The target is the B5 domain of the phenylalanine–tRNA ligase beta subunit from Neisseria meningitidis serogroup A / serotype 4A. Its binding site spans helices and adjoining loops, with a hydrophobic patch beside a cluster of acidic residues.

Target sequence: PEVKQVGLRLGRLKTVLGVDIPSEQVETILQHLGLQPEKTAEGFRVTAPSFRFDIEIEADLIEEIGRVYGYENIPD

The starting binder is an antibody Fv: VH: QVQLVQSGAEVKKPGASVKVSCKAFGYTFTDYVIHWVRQAPGQGLEWVGWINPNSGDTNYAQKFQGRVTMTRDTSISTAYMELSRLRSDDTAVYYCARNARRGSPYGRFGYWGQGTMVTVSS VL: DIQMTQSPSSVSASVGDRVTIACRASQSFIILVNWYQQRPGKAPQLLIYANDFLQSGVPSRFSGSGSGTDFTLTINSLQPEDFATYYCQQQGQDPPTFGGGTKLEIK

In silico complex, binder last:
Amino acid sequence: PEVKQVGLRLGRLKTVLGVDIPSEQVETILQHLGLQPEKTAEGFRVTAPSFRFDIEIEADLIEEIGRVYGYENIPD
Amino acid sequence: QVQLVQSGAEVKKPGASVKVSCKAFGYTFTDYVIHWVRQAPGQGLEWVGWINPNSGDTNYAQKFQGRVTMTRDTSISTAYMELSRLRSDDTAVYYCARNARRGSPYGRFGYWGQGTMVTVSS
Amino acid sequence: DIQMTQSPSSVSASVGDRVTIACRASQSFIILVNWYQQRPGKAPQLLIYANDFLQSGVPSRFSGSGSGTDFTLTINSLQPEDFATYYCQQQGQDPPTFGGGTKLEIK
């Protein structure tokens, strides 16, 4: 089975989501999603396990991060 | 090439049911969620629900809960939407659309069927 | 549900013009917006996804921008084939919801 690696640029994440999520929090969110982030100069190289076939491009990562971050920050 | 082909137009009386089909070509049917979206004449788009063809799981818009049933037949790569207790304001074009993300109901509607006109009139 | 308010409801423009269409979300969640083009009598087609990503095969004169609650679709140098109705759709919260549409007409 092939291991998928998808790049995540923190600058693009900020532009798309409109929030500046600290890189450590992004890393934690990615790990919580069952992904393996590895730091790069521009953000992360993210390894997805084979069962996460819904993760194929950077936009997929941004969508998942936004969903988790949004849930964590919804006021009661 | 990905293609969704829907059944033909239907004319129904109020109180009847309609079942619209959506046959998938050009990809592995069970890999992608199918959404249903309708459009009343001269109006905008309204999401009806989705079905995961792999599991058979469904999720329906609250407005349609209790009146809509989504099913599929994986042997012929076909999804179905049945709407019961029809009323005149159900008159619309009904589209099936494939989710762009493999295995996920979230995201964007990358491929659309041609639409099926359902007319409900007395 | 998140309501998406699209403006204007219609716009008249000439070939070569620049047009901007707006879409506003009812809540300030983290949301992502997709944009669709619908020509008369045809199914919608995806143009822009996740706010500013261009769908494969879509001309570069189309662009998306925005975040938070305010999102825009911009069409630079309108072509005859661009006269259609445009819809935004949010994907940040279930259920997915669409804006009311913007009809782009030839002036």

Binder residues carry H: for the heavy chain or L: for the light chain, and target residues have no prefix. Numbering runs sequentially along each chain rather than following an antibody scheme. All structures and outcomes here are computed predictions, untested by experiment. Each step modifies the working design, meaning the best one so far.

Q: Is the L:Leu32 to Phe variant predicted to bind the target more strongly?

A: Yes, it appears to bind more strongly. Leucine at this CDR-L1 position rests against target Glu63. Phenylalanine keeps that contact and also reaches Val16, Leu17 and Ile62, so the larger ring probably helps by covering more of the hydrophobic patch. The swap enters the working design.

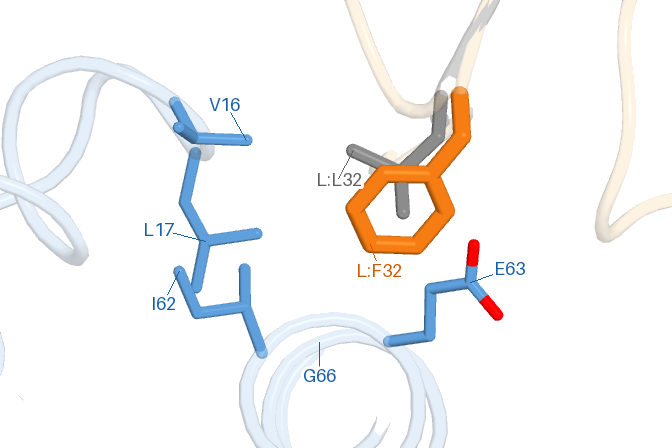
L:Leu32 to Phe, with the old side chain in gray, the new one in orange, and target Val16, Leu17, Ile62, Glu63 and Gly66 in blue. Throughout, dashed lines are the polar contacts of just the one model drawn; a bond that most other predictions lack is treated as absent in the text.

Q: Quick check on H:Arg108 to His with L:Phe53 to Gln: gain, loss, or wash?

A: A large predicted loss. In CDR-H3, the arginine forms salt bridges with target Asp60 and Glu63, whereas histidine finds no lasting partner. In CDR-L2, the phenylalanine lies against Arg12, Ala59 and Ile62, whereas glutamine only grazes Arg12. The binder shifts, and its new contacts elsewhere evidently do not compensate. This step cannot divide the blame, and neither swap is kept.

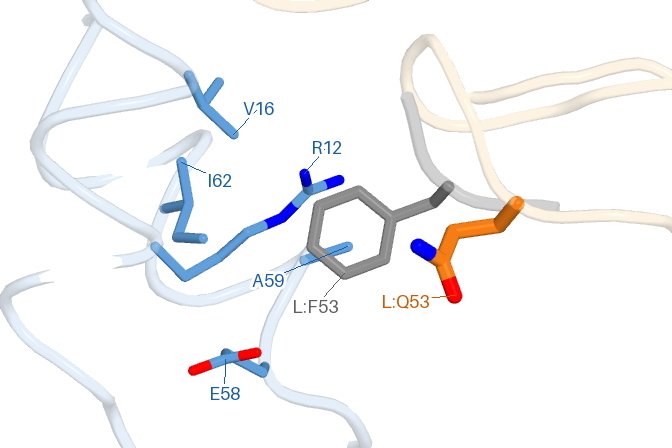
L:Phe53 to Gln, near target Arg12, Ala59 and Ile62.

Q: Does H:Tyr106 to Ser strengthen how the binder holds onto the target?

A: No, predicted binding stays roughly where it was. The CDR-H3 tyrosine leans on target Arg67, while serine just brushes Glu63. The ring's contact therefore seems to contribute little. The working design retains tyrosine.

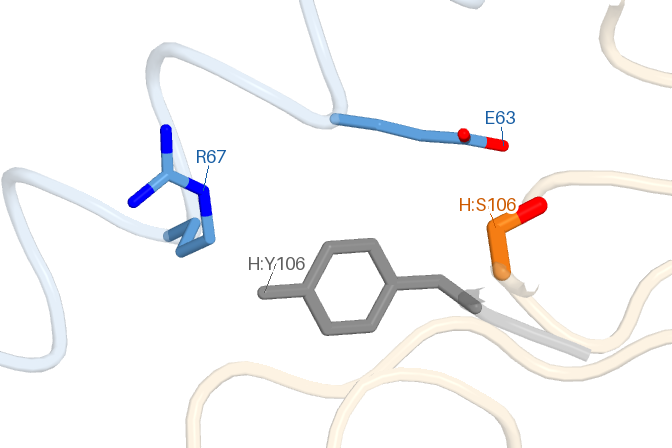
H:Tyr106 to Ser, with target Glu63 and Arg67.

Q: What happens to affinity when H:Arg108 to Val is introduced?

A: Predicted affinity falls. Short, uncharged valine loses the salt bridges to target Asp60 and Glu63 and makes no stable contact of its own. Histidine also lost them, which suggests that this acidic surface calls for a long, positively charged side chain. Arginine stays.

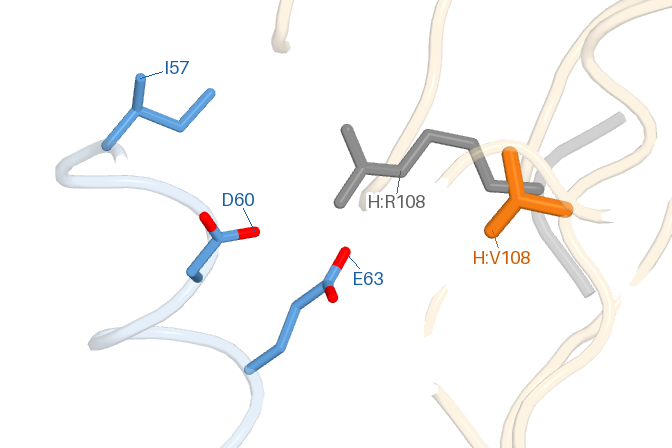
H:Arg108 to Val, with target Ile57, Asp60 and Glu63.

Q: Is the L:Asn51 to Val variant predicted to bind more strongly?

A: No, it appears to bind far more weakly. Both side chains touch target Val16 from CDR-L2, but only asparagine can hydrogen-bond to its backbone. Losing that bond is the likely cost, since even a hydrophobic patch has backbone groups that need polar partners. The swap is dropped.

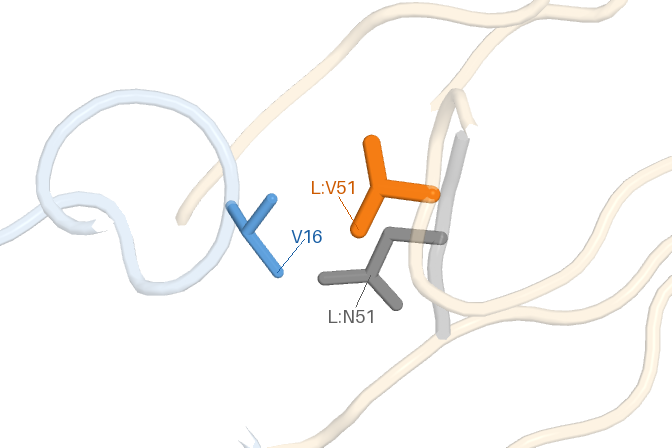
L:Asn51 to Val, beside target Val16.

Q: H:Arg102 to Gly together with H:Ser104 to Val: gain, loss, or wash?

A: A predicted gain. The arginine lies against target Phe53, while glycine instead makes a backbone-to-backbone hydrogen bond with Asp54. Valine also settles against Asp54, where serine had no lasting contact, and H:Asp31 now meets Phe53. H:Arg101 is also no longer close to the like charge of target Arg52. CDR-H3 seems to fit this target loop better, though neither swap can be credited alone. Both join the working design.

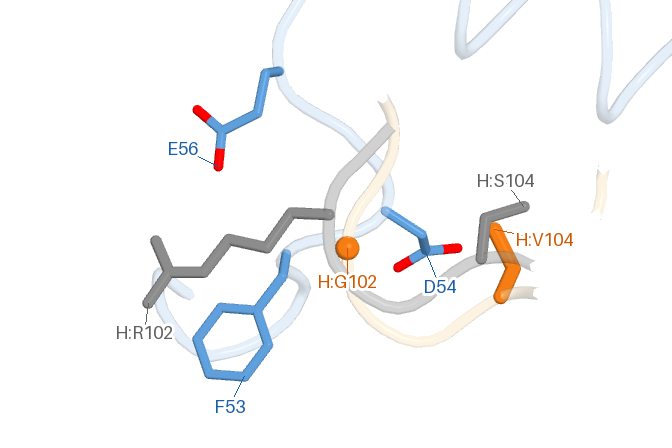
H:Arg102 to Gly and H:Ser104 to Val, with target Phe53, Asp54 and Glu56.

Q: Does L:Ile30 to Gln with L:Phe53 to Asp strengthen the binder's hold?

A: No, modelled binding gets much weaker. Glutamine in CDR-L1 touches target Gly66, as isoleucine does. Aspartate gains a salt bridge to Arg12 but gives up the ring's contacts with Ala59 and Ile62, and H:Val104 loses Asp54. A charge pair may be a poor substitute for buried nonpolar surface, although the swaps are not separated here. Both are discarded.

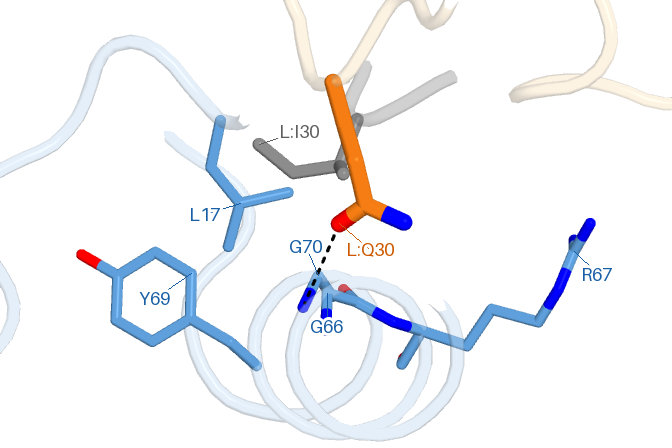
L:Ile30 to Gln, near target Leu17, Gly66 and Gly70.

Q: What happens to affinity with L:Gly92 to Ser?

A: Predicted affinity rises. Neither residue at this CDR-L3 position makes steady contact with the target. Elsewhere, L:Phe32 gains Gly66, while target Glu63 loses its salt bridge with H:Arg108 and its hydrogen bond with L:Gln91. These contacts do not clearly explain the gain, though serine might restrain the loop. The swap is carried forward.

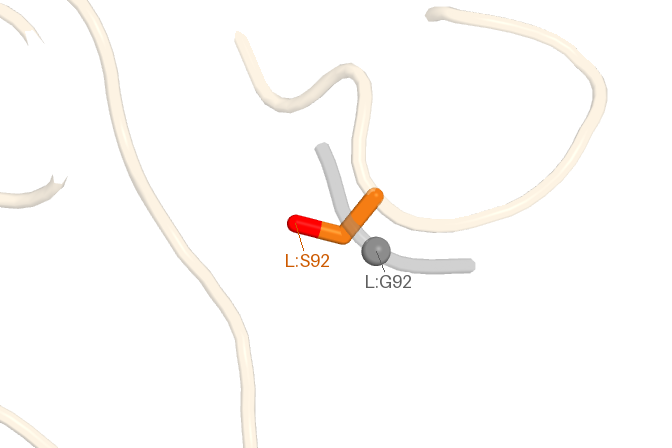
L:Gly92 to Ser, with no target residue near enough to draw.

Q: Is the H:Arg101 to Ser variant predicted to bind more strongly?

A: No, it appears to bind much more weakly. This CDR-H3 arginine forms salt bridges with target Asp54, Asp60, Glu63 and Glu64, and hydrogen-bonds to the Asp54 backbone. Serine merely rests against Asp54, probably leaving the acidic cluster without its main countercharge. Arginine stays.

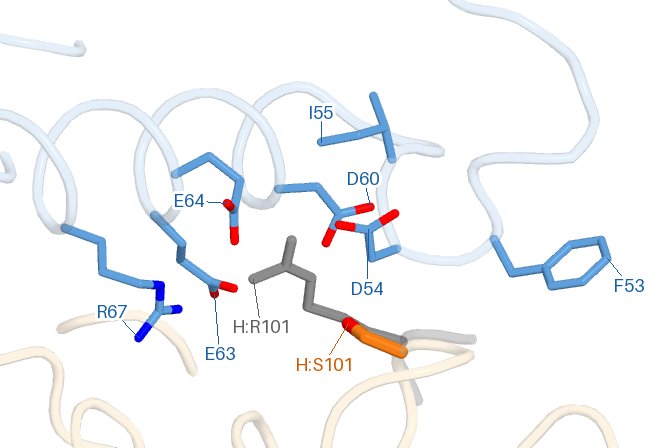
H:Arg101 to Ser, among target Asp54, Asp60, Glu63 and Glu64.

Q: Quick check on L:Tyr49 to Lys plus L:Ala50 to Phe: gain, loss, or wash?

A: A large computed loss. The framework tyrosine sits against target Ile57 and Ala59, and the neighboring CDR-L2 alanine lightly touches Val16, Ala59 and Glu63. The variant cannot be placed reliably on the target, so there are no new contacts to explain the result. Neither swap is kept.

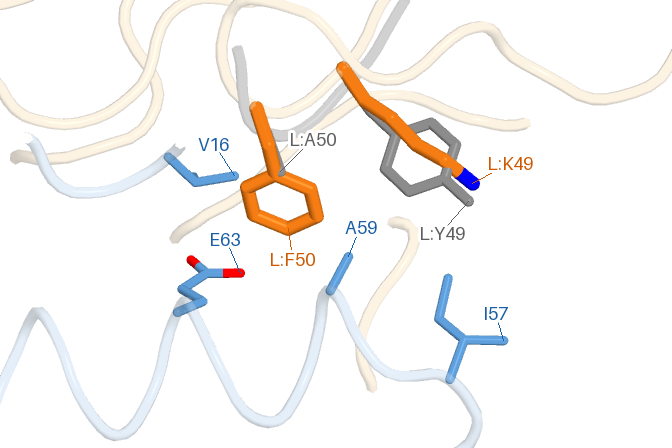
L:Tyr49 to Lys and L:Ala50 to Phe, with target Val16, Ile57, Ala59 and Glu63.

Q: Does H:Gly107 to Lys tighten the binder's hold?

A: No, predicted binding gets far weaker. The CDR-H3 glycine skims target Glu63, but lysine finds no steady partner despite the acidic site. Some contacts form elsewhere, while H:Arg101 loses its close packing with Asp54 and Glu64, and H:Asp31 loses Phe53. Adding a side chain here may disturb the loop's fit. Glycine stays.

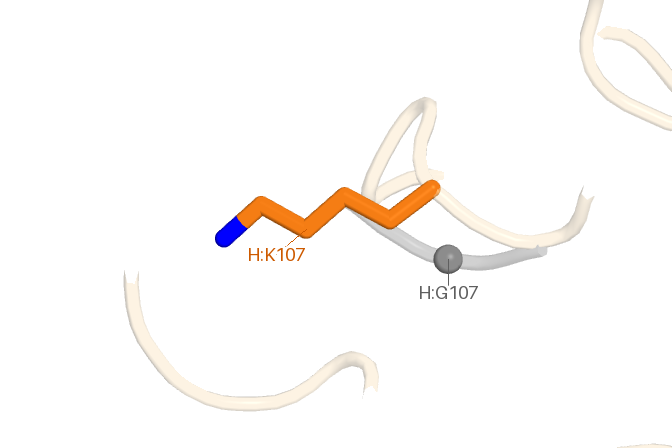
H:Gly107 to Lys, with the old binder overlaid on the new pose and no target residue near enough to draw.

Q: What happens to affinity when L:Tyr49 to Trp is introduced?

A: Computed affinity falls sharply. Tryptophan keeps target Ile57 and Ala59 and adds Glu63. However, H:Arg101 loses its hydrogen bond to the Asp54 backbone and its packing with Asp54 and Asp60, and comes near positively charged Arg52. The bulkier ring seems to gain its contact at the expense of more valuable ones. The swap is dropped.

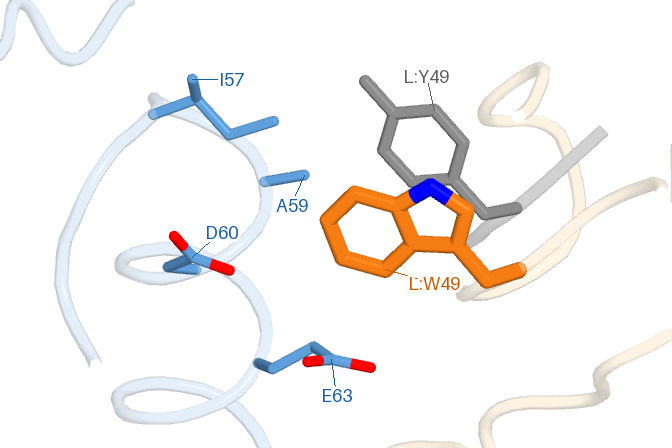
L:Tyr49 to Trp, with target Ile57, Ala59, Asp60 and Glu63.

Q: Is the variant with H:Tyr106 to Gly and H:Gly107 to Ala predicted to bind more strongly?

A: No, it appears to bind more weakly. The tyrosine's contact with target Arg67 and the glycine's light touch on Glu63 both vanish, and neither new residue engages the target. Since serine was tolerated in place of H:Tyr106, altered loop shape or flexibility is a likelier cause than loss of the ring. Either swap could be responsible, and neither is kept.

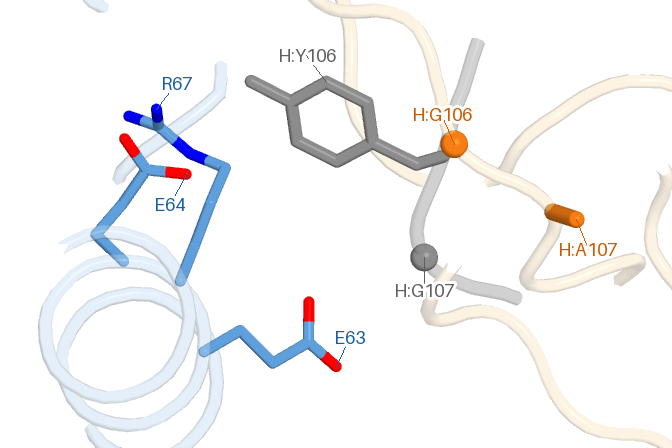
H:Tyr106 to Gly and H:Gly107 to Ala, with target Glu63, Glu64 and Arg67.

Q: L:Tyr49 to Gly: gain, loss, or wash?

A: A large predicted loss. Removing the side chain removes this position's contacts with target Ile57 and Ala59. Taken with the tryptophan result, this suggests a space that needs filling but tolerates little extra bulk. Tyrosine stays.

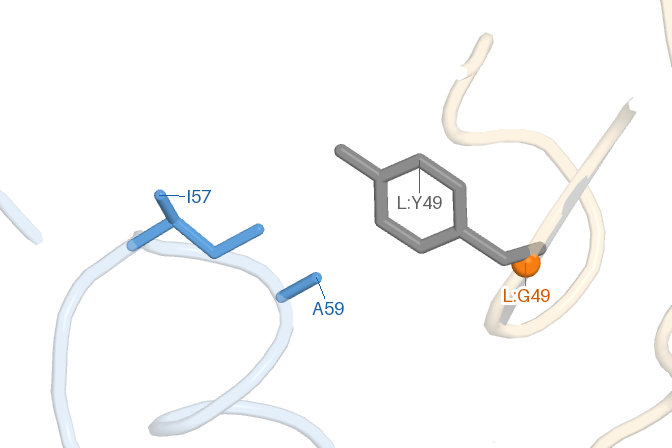
L:Tyr49 to Gly, beside target Ile57 and Ala59.

Q: Does H:Gly102 to Ser with L:Tyr49 to Asn strengthen the binder's hold?

A: No, binding is expected to be much weaker. Serine loses glycine's backbone hydrogen bond with target Asp54 and only grazes Phe53 and Asp54. Asparagine hydrogen-bonds to Glu63 but gives up Ile57 and Ala59. Either loss could matter, and the working design is unchanged.

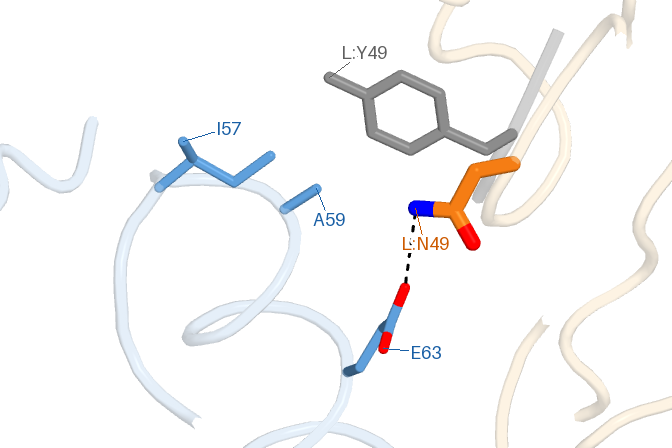
L:Tyr49 to Asn, with target Ile57, Ala59 and Glu63.

Q: What happens to affinity with H:Val104 to Gly?

A: Predicted affinity falls. Valine sits against target Asp54, while glycine makes no lasting contact. This isolated swap suggests that valine contributes, through that contact or by stiffening CDR-H3. Valine stays.

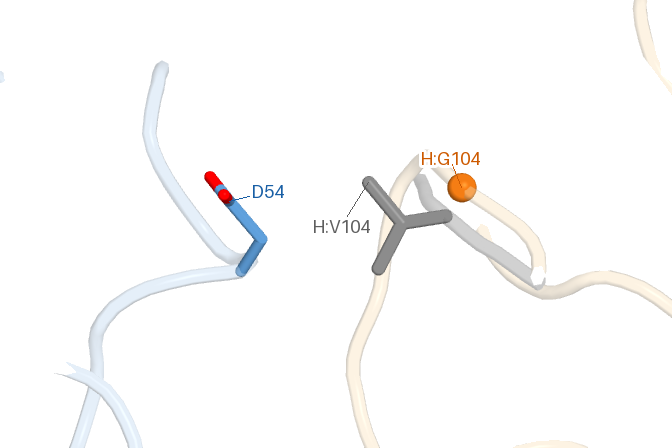
H:Val104 to Gly, beside target Asp54.

The best design overall combines L:Leu32 to Phe, H:Arg102 to Gly, H:Ser104 to Val and L:Gly92 to Ser. It is predicted to bind far better than the starting antibody, and its interface is modelled with confidence.

Final sequence: VH: QVQLVQSGAEVKKPGASVKVSCKAFGYTFTDYVIHWVRQAPGQGLEWVGWINPNSGDTNYAQKFQGRVTMTRDTSISTAYMELSRLRSDDTAVYYCARNARGGVPYGRFGYWGQGTMVTVSS VL: DIQMTQSPSSVSASVGDRVTIACRASQSFIIFVNWYQQRPGKAPQLLIYANDFLQSGVPSRFSGSGSGTDFTLTINSLQPEDFATYYCQQQSQDPPTFGGGTKLEIK

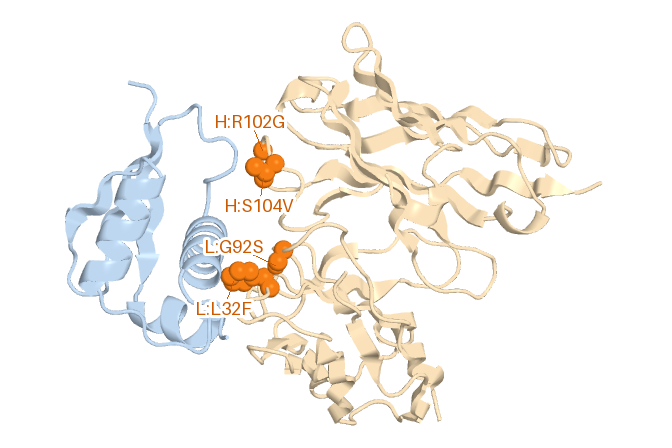
The whole final complex, with the target in pale blue, the binder in pale orange, and side chains that differ from the start as orange spheres.

Against this target, the predictions favor long, positive side chains facing the acidic cluster: above all H:Arg101, supported by H:Arg108 at Asp60. They favor aromatic rings over the nonpolar surface, with L:Phe32 on Val16, Leu17 and Ile62, and L:Tyr49 on Ile57 and Ala59. L:Phe53 probably belongs with them, though it was only changed in paired swaps. The target backbone is best met by L:Asn51 at Val16 and by H:Gly102, accompanied by H:Val104, at Asp54. L:Ser92 is favored without a direct contact, while the ring of H:Tyr106 appears dispensable.

The predictions argue against removing either of those arginines, enlarging or shrinking L:Tyr49, losing the hydrogen bond from L:Asn51, or putting a large side chain in place of H:Gly107. They also caution against trading established nonpolar contacts for a new salt bridge or hydrogen bond.